# Nanobody variants against an unannotated Rhodoluna protein

The target is an unannotated protein from Rhodoluna, or possibly one domain of it.

Target sequence: MSKPSVLFICVHNAGKSQTAEALMKHLVGDEITVYSAGTGPDEKLAADAVLALAEIGVEVTDQFPKAIDEAILKSVDRVVILGDQAKVESIEGMKAEIETWLIIEPKEMGIQGEQRAAMVRDEILERVEQLAEELLG

Starting nanobody, numbered sequentially rather than by an antibody scheme: QVQLVETGGGLVQPGGSLRLSCAASGFEFRNSYMGWARQVPGKGLEWVSRILSSTITRYQDSVKGRFTISRDNAKSTVYLQMNSLKPEDTAVYYCAKIAPYNMREYDLWGQGTQVTVSS

Co-folded model of the target and the binder:
Amino acid sequence: MSKPSVLFICVHNAGKSQTAEALMKHLVGDEITVYSAGTGPDEKLAADAVLALAEIGVEVTDQFPKAIDEAILKSVDRVVILGDQAKVESIEGMKAEIETWLIIEPKEMGIQGEQRAAMVRDEILERVEQLAEELLG
Amino acid sequence: QVQLVETGGGLVQPGGSLRLSCAASGFEFRNSYMGWARQVPGKGLEWVSRILSSTITRYQDSVKGRFTISRDNAKSTVYLQMNSLKPEDTAVYYCAKIAPYNMREYDLWGQGTQVTVSS
Repeated sequence: MSKPSVLFICVHNAGKSQTAEALMKHLVGDEITVYSAGTGPDEKLAADAVLALAEIGVEVTDQFPKAIDEAILKSVDRVVILGDQAKVESIEGMKAEIETWLIIEPKEMGIQGEQRAAMVRDEILERVEQLAEELLG
Repeated sequence: QVQLVETGGGLVQPGGSLRLSCAASGFEFRNSYMGWARQVPGKGLEWVSRILSSTITRYQDSVKGRFTISRDNAKSTVYLQMNSLKPEDTAVYYCAKIAPYNMREYDLWGQGTQVTVSS
């Protein structure tokens, strides 16, 4: 059977979509081909996201912010936008419809970094585990 | 020594409750995903519940709303609270550790604890 595939997208490809990529890989290894990208990629990964993953034993290696590759966008089984800020238009030949996961970050409560990043990580983990189950059948 | 040890099984009447415990040792429990599976007489092994974090849990449809999985990372222990038990819940219940990088595989099993639901 062909290996299922997914592309996670956010604006900067530094936090949310990188977190989704790392978590999916940690859950399923090579059973699902996992990509991520950004509509306006940053230069480096968000430090708070990397630390939040490390807290639960998920190492982020060989991941970096990058722009959407149209060949990947066309070919994957699922396309998921994390948040409501990234705008991605469907292109001719895509297999998947574009889905959106609303991942709402806590706004300024004076609290920064670690606690907020863990909340975002856990919301993404919940959705990623569910998607992995759907893709693996 | 790496192991999982279940306790808390027993005989209970229909409608009753039991709480199973699973003590873990010899691995990094906090970073591990855990679950419960059961061997129903005359049937294969089936998953019951999984726990990825204290707030991220999954249940087989037949136990949803009646069973609650939880964990205590300080005690390296997983729990299964079973309420409103039915005769069809009779089984040997196993605590299991989910394999990293393959969530469909369990790489460590306990010896099991018997739960019998009977009048």

Every structure and binding outcome here is a computational prediction, not a measurement.

## Variant 1

Problem: Does editing binder asparagine 31 to tyrosine and methionine 103 to isoleucine improve or spoil binding?

Solution: It spoils predicted binding badly, so the starting design remains the current lead. In that design, Asn31 in the CDR1 loop rests against target Ile56 and Gly57. Met103 in CDR3 forms a backbone hydrogen bond with target Leu27 and touches Leu27, Val28, Ala132 and Glu133. The variant cannot be placed reliably on the target, and the old contacts do not explain why.

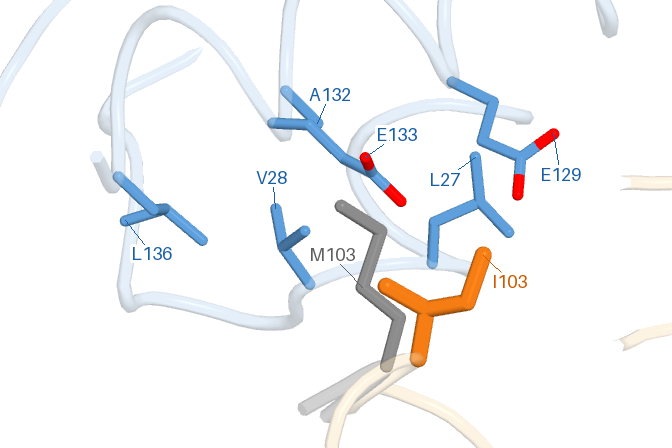
Methionine 103 to isoleucine, with the old side chain gray, the new one orange and target residues, including Leu27, Val28 and Glu133, blue. In every panel, a dashed line is a polar contact in that particular model; the discussion ignores those that don't recur across predictions.

## Variant 2

Problem: Imagine editing binder tyrosine 101 to glycine and arginine 104 to glycine. How does affinity compare with the current lead's?

Solution: Predicted affinity is far lower. In the lead's CDR3, Tyr101 lies against target Lys25, His26 and Gly29, with backbone hydrogen bonds to the last two. Arg104 forms a salt bridge with target Glu133 and bonds to the backbone of Glu133 and Gly137. No dependable complex emerges, plausibly because glycines remove both side chains and loosen the loop.

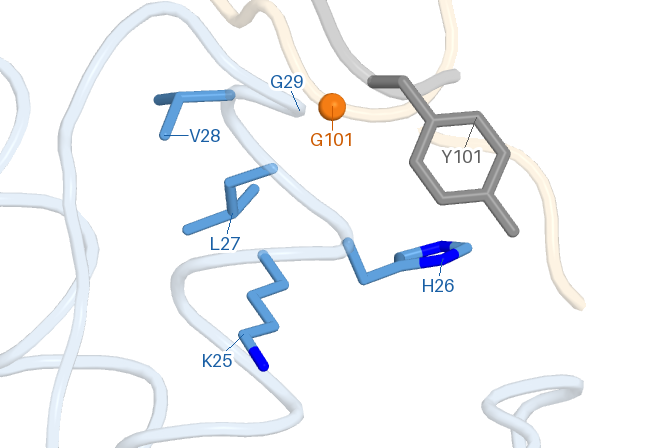
Tyrosine 101 to glycine, overlaid on the earlier pose near target Lys25, His26 and Gly29.

## Variant 3

Problem: How does the binder compare with the current lead after editing glutamate 28 to leucine and threonine 55 to glycine?

Solution: It is predicted to bind more tightly, and both edits carry forward. Neither old residue makes steady target contact. Leu28 in CDR1 still makes none, while Gly55 in CDR2 only grazes target Glu129.

The binder shifts, however. Its Asn31 gains a hydrogen bond to the target Ile56 backbone, Tyr33 gains one to target His26, and Leu52 meets target Leu27. Binder Leu52 and Ile56 leave target Leu125, and Arg58 loses its bond to the target Glu126 backbone. Glycine's flexibility may allow this reseating, but neither edit is tested alone.

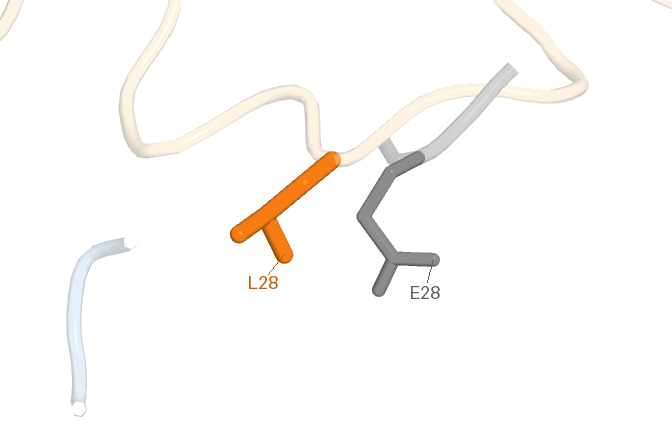
Glutamate 28 to leucine, with no target residue near enough to draw.

## Variant 4

Problem: Is binding helped or harmed by editing binder arginine 50 to glutamine and isoleucine 56 to valine?

Solution: Predicted binding suffers greatly. In the current lead's CDR2, Arg50 forms a salt bridge with target Glu133, and Ile56 lies along the same helix at Glu126, Glu129 and Gln130. Glutamine lacks the charge and valine has less reach, so either could explain why the variant finds no clear placement.

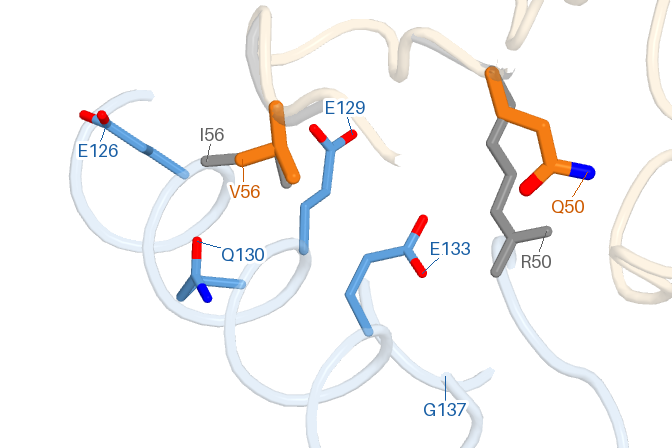
Arginine 50 to glutamine and isoleucine 56 to valine, overlaid on the earlier pose near target Glu129, Gln130 and Glu133.

## Variant 5

Problem: Suppose the edits are binder methionine 103 to arginine and arginine 104 to aspartate. What happens to affinity?

Solution: Computed affinity falls far below the current lead's. There, Met103 sits against target Leu27, Glu133 and Leu136, while Arg104 now pairs with target Glu31. The new contacts are uncertain, but the edits probably push a charge between leucines and turn an attraction into repulsion.

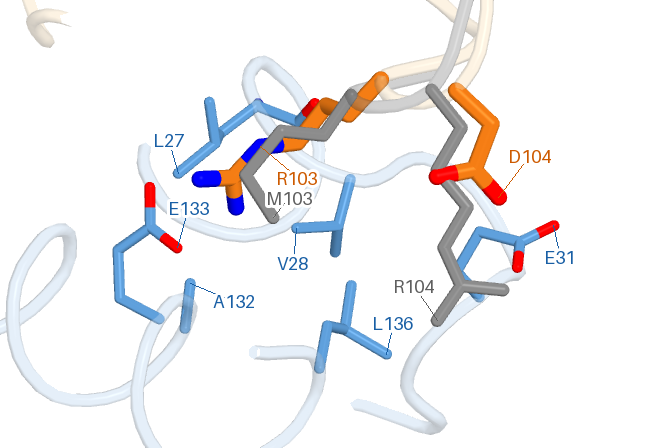
Methionine 103 to arginine and arginine 104 to aspartate, overlaid on the earlier pose near target Leu27, Glu31 and Leu136.

## Variant 6

Problem: How tightly does the nanobody bind after editing proline 100 to asparagine and methionine 103 to isoleucine?

Solution: It is modelled to bind more tightly and becomes the current lead. Asn100 touches target His26, as proline does. Ile103 keeps the backbone bond to target Leu27 and the packing with Leu27 and Leu136, while trading Glu133 for Val28. Binder Arg104 gains packing with target Glu31, and Tyr101 loses it with target Gly29.

Branched, nonpolar isoleucine plausibly suits this hydrophobic patch, although Asn100 may contribute. Variant 1 also contains Ile103, so the accompanying residues appear to matter.

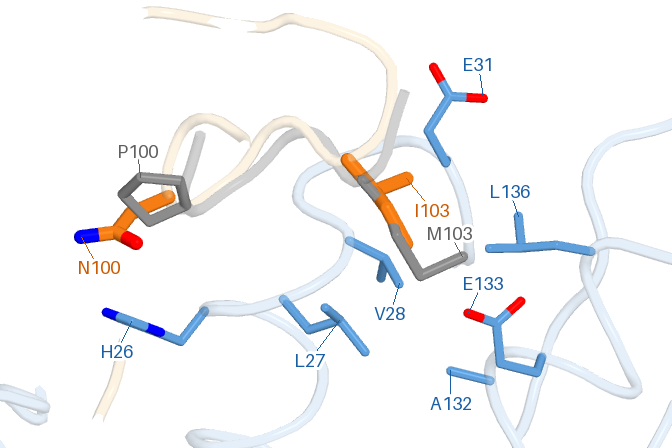
Proline 100 to asparagine and methionine 103 to isoleucine, near target His26, Leu27, Val28 and Leu136.

## Variant 7

Problem: Does editing binder arginine 30 to aspartate and isoleucine 103 to histidine improve or spoil binding?

Solution: It spoils predicted binding severely. Arg30 in the current lead only brushes target Ile56, whereas Ile103 nestles among target Leu27, Val28 and Leu136. No trustworthy arrangement results. Polar histidine may fit that patch poorly, and aspartate adds negative charge near an acidic target surface.

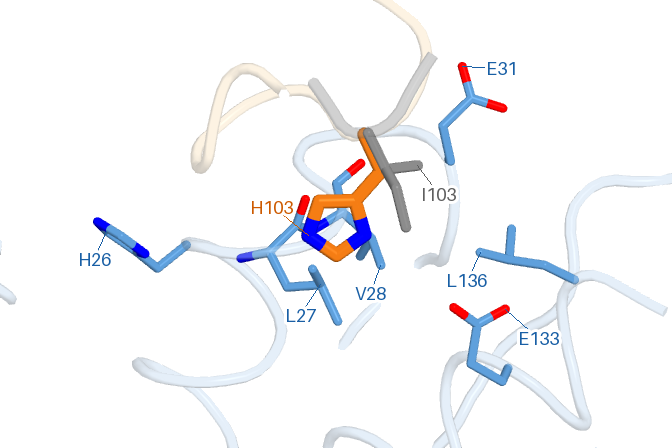
Isoleucine 103 to histidine, overlaid on the earlier pose near target Leu27, Val28 and Leu136.

## Variant 8

Problem: Imagine editing binder tyrosine 33 to asparagine and arginine 58 to proline. How does affinity compare?

Solution: Expected affinity is far lower than the current lead's. Tyr33 hydrogen-bonds to target His26 and presses against His26 and Leu27. Arg58 forms a salt bridge with target Glu133 and bonds to the backbone of Glu133 and Gly137. The variant's position is unresolved; both replacements seem too short for these contacts, and proline may also distort the binder's backbone.

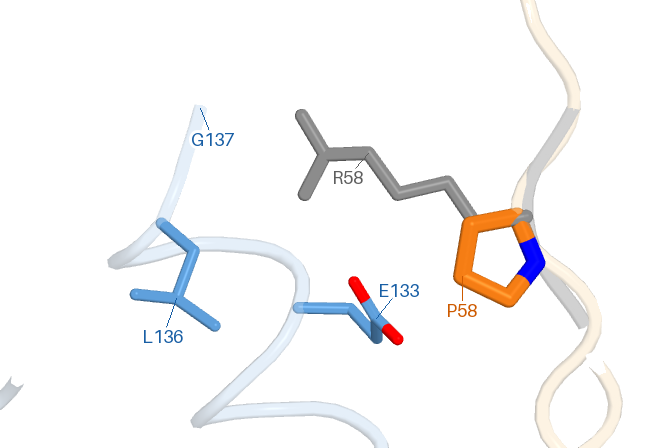
Arginine 58 to proline, overlaid on the earlier pose near target Glu133, Leu136 and Gly137.

## Variant 9

Problem: How does the binder fare after editing arginine 30 to phenylalanine and tyrosine 101 to asparagine?

Solution: It is predicted to bind far more weakly than the current lead. Arg30 has only marginal contact, but Tyr101 covers target Lys25 and His26 and shares a backbone bond with His26. The variant has no convincing fit. Asparagine could keep a backbone bond, so the missing ring is a plausible cause, though Phe30 cannot be excluded.

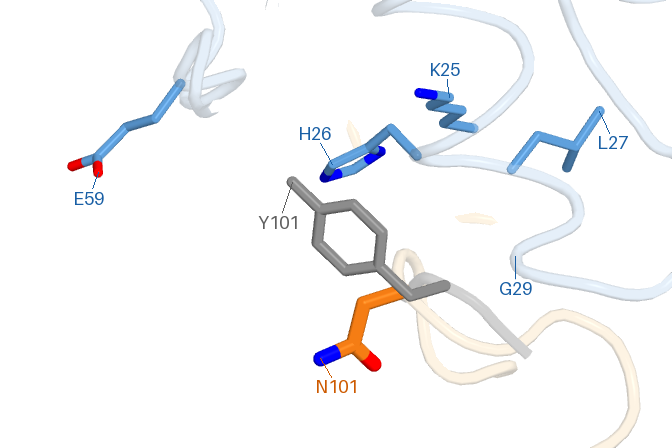
Tyrosine 101 to asparagine, overlaid on the earlier pose near target Lys25 and His26.

## Variant 10

Problem: Does editing binder serine 54 to arginine help or harm binding?

Solution: It greatly harms predicted binding. In the current lead's CDR2, Ser54 sits against target Leu125 and Glu126 and hydrogen-bonds to Glu129 through both backbone and side chain. Arginine might seem suited to these glutamates, yet it yields no reliable complex. This single edit suggests that a small hydroxyl group fits here better than a bulky positive charge.

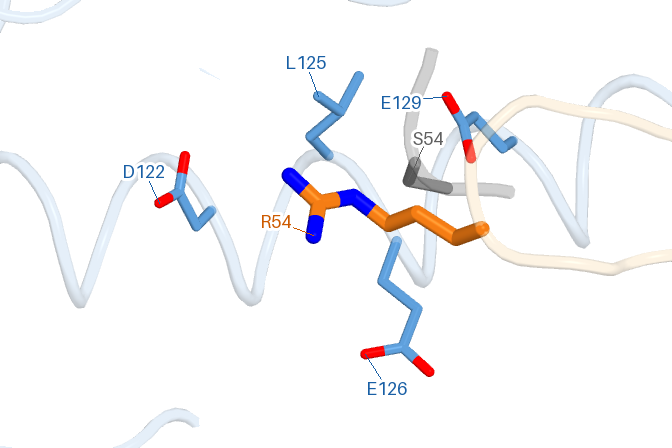
Serine 54 to arginine, near target Asp122, Leu125, Glu126 and Glu129.

## Variant 11

Problem: Suppose the edits are binder leucine 28 to tyrosine and serine 54 to asparagine. Where does affinity stand?

Solution: Modelled affinity is far below the current lead's. Leu28 only skims target Ile56, while Ser54 holds target Glu129. The replacements' contacts cannot be assigned. Even polar asparagine may fail to reproduce serine's hydrogen-bond geometry, although the larger Tyr28 could also interfere.

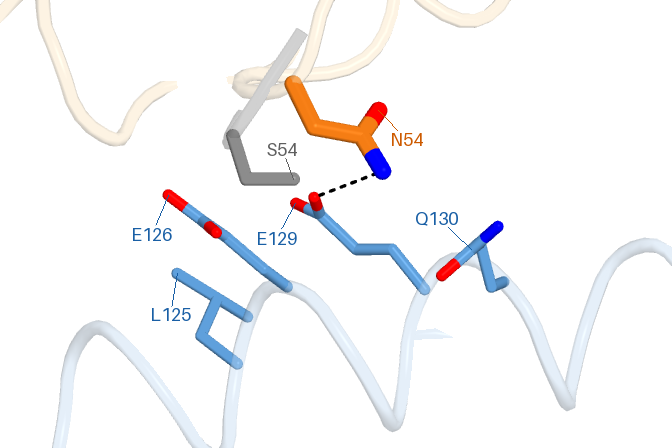
Serine 54 to asparagine, near target Leu125, Glu126, Glu129 and Gln130.

## Variant 12

Problem: Does editing binder glycine 55 to alanine and tyrosine 101 to arginine improve or spoil binding?

Solution: It spoils computed binding badly. The current lead's Gly55 lightly touches target Glu129, and Tyr101 leans on target Lys25 and His26. The variant does not dock convincingly. Losing the ring may again matter, arginine may repel target Lys25, and alanine may restrict the CDR2 turn.

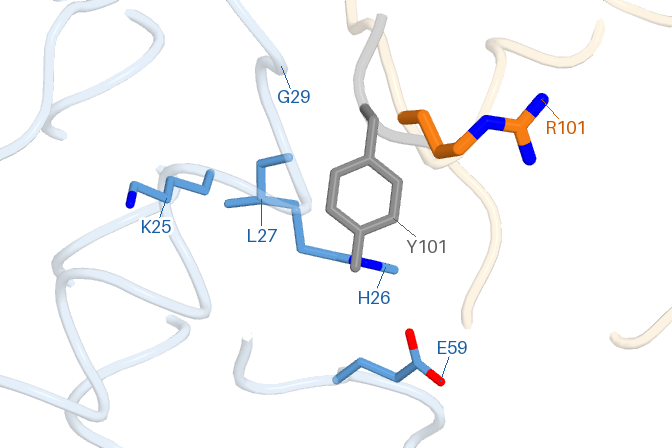
Tyrosine 101 to arginine, near target Lys25, His26 and Glu59.

## Variant 13

Problem: How does the binder compare with the current lead after editing asparagine 31 to tyrosine?

Solution: It is predicted to bind more tightly, and the edit carries forward. Asn31 touches target Ile56 and bonds to its backbone. Tyr31 gives up that bond but spans target Ile56, Asp122 and Leu125, hydrogen-bonding to Arg121 and Asp122. Elsewhere, binder Ile56 gains target Glu133, while Ser54 and Arg58 lose packing with target Leu125 and Gly137, respectively.

Tyrosine seems to suit this mixed surface, offering a ring to the nonpolar residues and a hydroxyl to the charged ones. Both edits of variant 1 are now present, suggesting that their value depends on one or more of the edits at binder positions 28, 55 and 100.

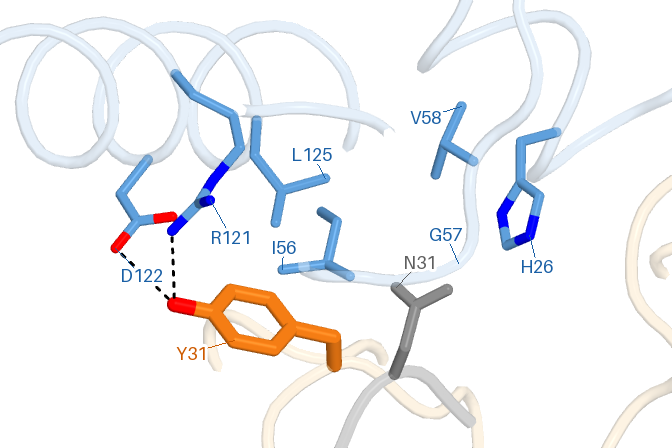
Asparagine 31 to tyrosine, near target Ile56, Arg121, Asp122 and Leu125.

## Variant 14

Problem: Imagine editing binder isoleucine 56 to aspartate and isoleucine 103 to histidine. How does affinity compare?

Solution: Predicted affinity is far lower. In the current lead, binder Ile56 lies across target Glu129, Gln130 and Glu133, and Ile103 meets target Leu27, Val28 and Leu136. No clear binding mode remains. The glutamates probably repel aspartate, and histidine may again mismatch the hydrophobic patch.

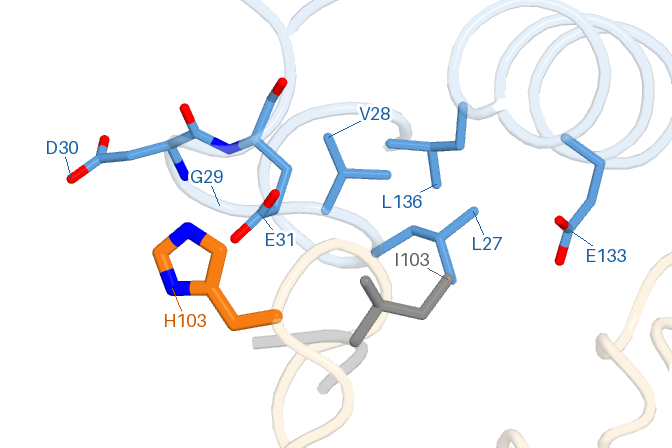
Isoleucine 103 to histidine, overlaid on the earlier pose near target Leu27, Val28 and Leu136.

## Variant 15

Problem: How tightly does the nanobody bind after editing tyrosine 31 to glutamate and asparagine 102 to tyrosine?

Solution: It is expected to bind far more weakly than the current lead. Tyr31 bridges target Ile56 and the helix carrying Asp122, whereas Asn102 in CDR3 hardly reaches target Leu27. The new geometry is uncertain. Glutamate likely sacrifices ring packing and repels target Asp122, while Tyr102 might crowd its loop.

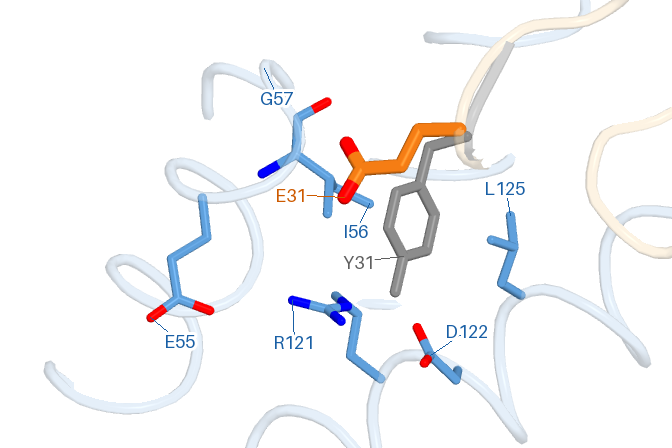
Tyrosine 31 to glutamate, overlaid on the earlier pose near target Ile56, Arg121 and Asp122.

## Variant 16

Problem: Is binding improved or spoiled by editing binder tyrosine 31 to arginine and arginine 58 to histidine?

Solution: Predicted binding is severely spoiled. The current lead's Tyr31 bonds to target Arg121 and Asp122, and Arg58 grips target Glu133 and Gly137. The variant cannot be positioned with confidence. Arginine may replace the ring poorly beside target Arg121, and shorter, mostly neutral histidine probably loses the salt bridge.

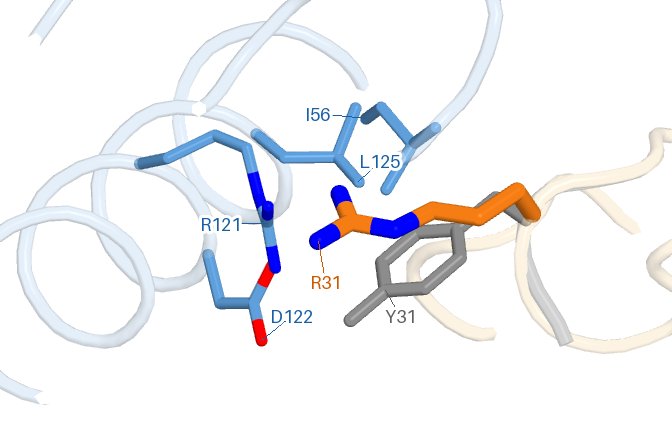
Tyrosine 31 to arginine, overlaid on the earlier pose near target Ile56, Arg121, Asp122 and Leu125.

## Variant 17

Problem: Suppose the edits are binder leucine 52 to lysine and serine 54 to lysine. What happens to affinity?

Solution: Computed affinity drops far below the current lead's. Leu52 fits against target Leu27, Glu129 and Glu133, while Ser54 hydrogen-bonds to target Glu129. No credible complex results. As in variant 10, positive charge apparently cannot make up for losing a close fit.

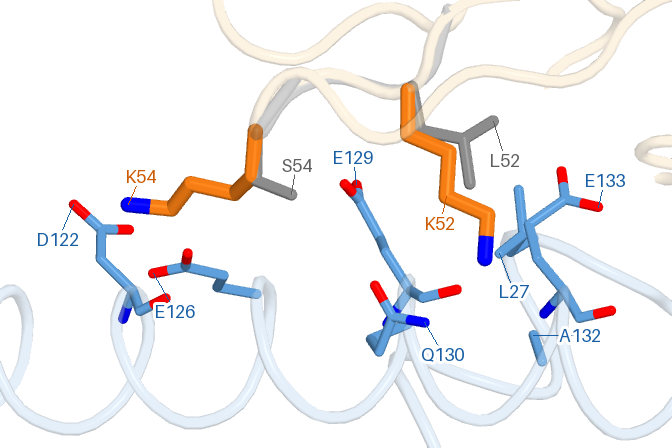
Leucine 52 to lysine and serine 54 to lysine, overlaid on the earlier pose near target Leu27, Glu126, Glu129 and Glu133.

## What the predictions favor

Variant 13 ranks best overall, with predicted binding far better than the starting design's. It carries Leu28, Tyr31, Gly55, Asn100 and Ile103.

Final sequence: QVQLVETGGGLVQPGGSLRLSCAASGFLFRYSYMGWARQVPGKGLEWVSRILSSGITRYQDSVKGRFTISRDNAKSTVYLQMNSLKPEDTAVYYCAKIANYNIREYDLWGQGTQVTVSS

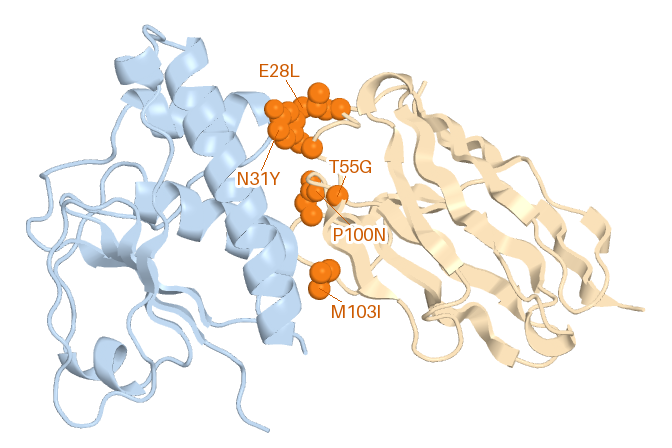
The whole final complex, with the target pale blue, the binder pale orange and side chains that differ from the start as orange spheres.

Around target Lys25 to Val28, the predictions favor aromatic and nonpolar binder residues: Tyr33 and Tyr101 against His26, and Ile103 among Leu27, Val28 and nearby Leu136. Binder Tyr31 adds packing and hydrogen bonds between target Ile56 and the helix bearing Arg121 and Asp122.

Along that helix's acidic stretch, they favor small hydrogen-bonding residues, binder Ser53 and Ser54, at target Glu129, flanked by nonpolar Leu52 and Ile56 and perhaps helped by flexible Gly55. Positive charge suits particular places: binder Arg50 and Arg58 at target Glu133, and Arg104 at target Glu31.

They disfavor bulk at binder position 54, charge at 31, 52 or 56, histidine or arginine at 103, and removal of the interface tyrosines or salt bridges. Only positions 31 and 54 are tested by single edits, so the other preferences are inferences from paired edits and modelled contacts.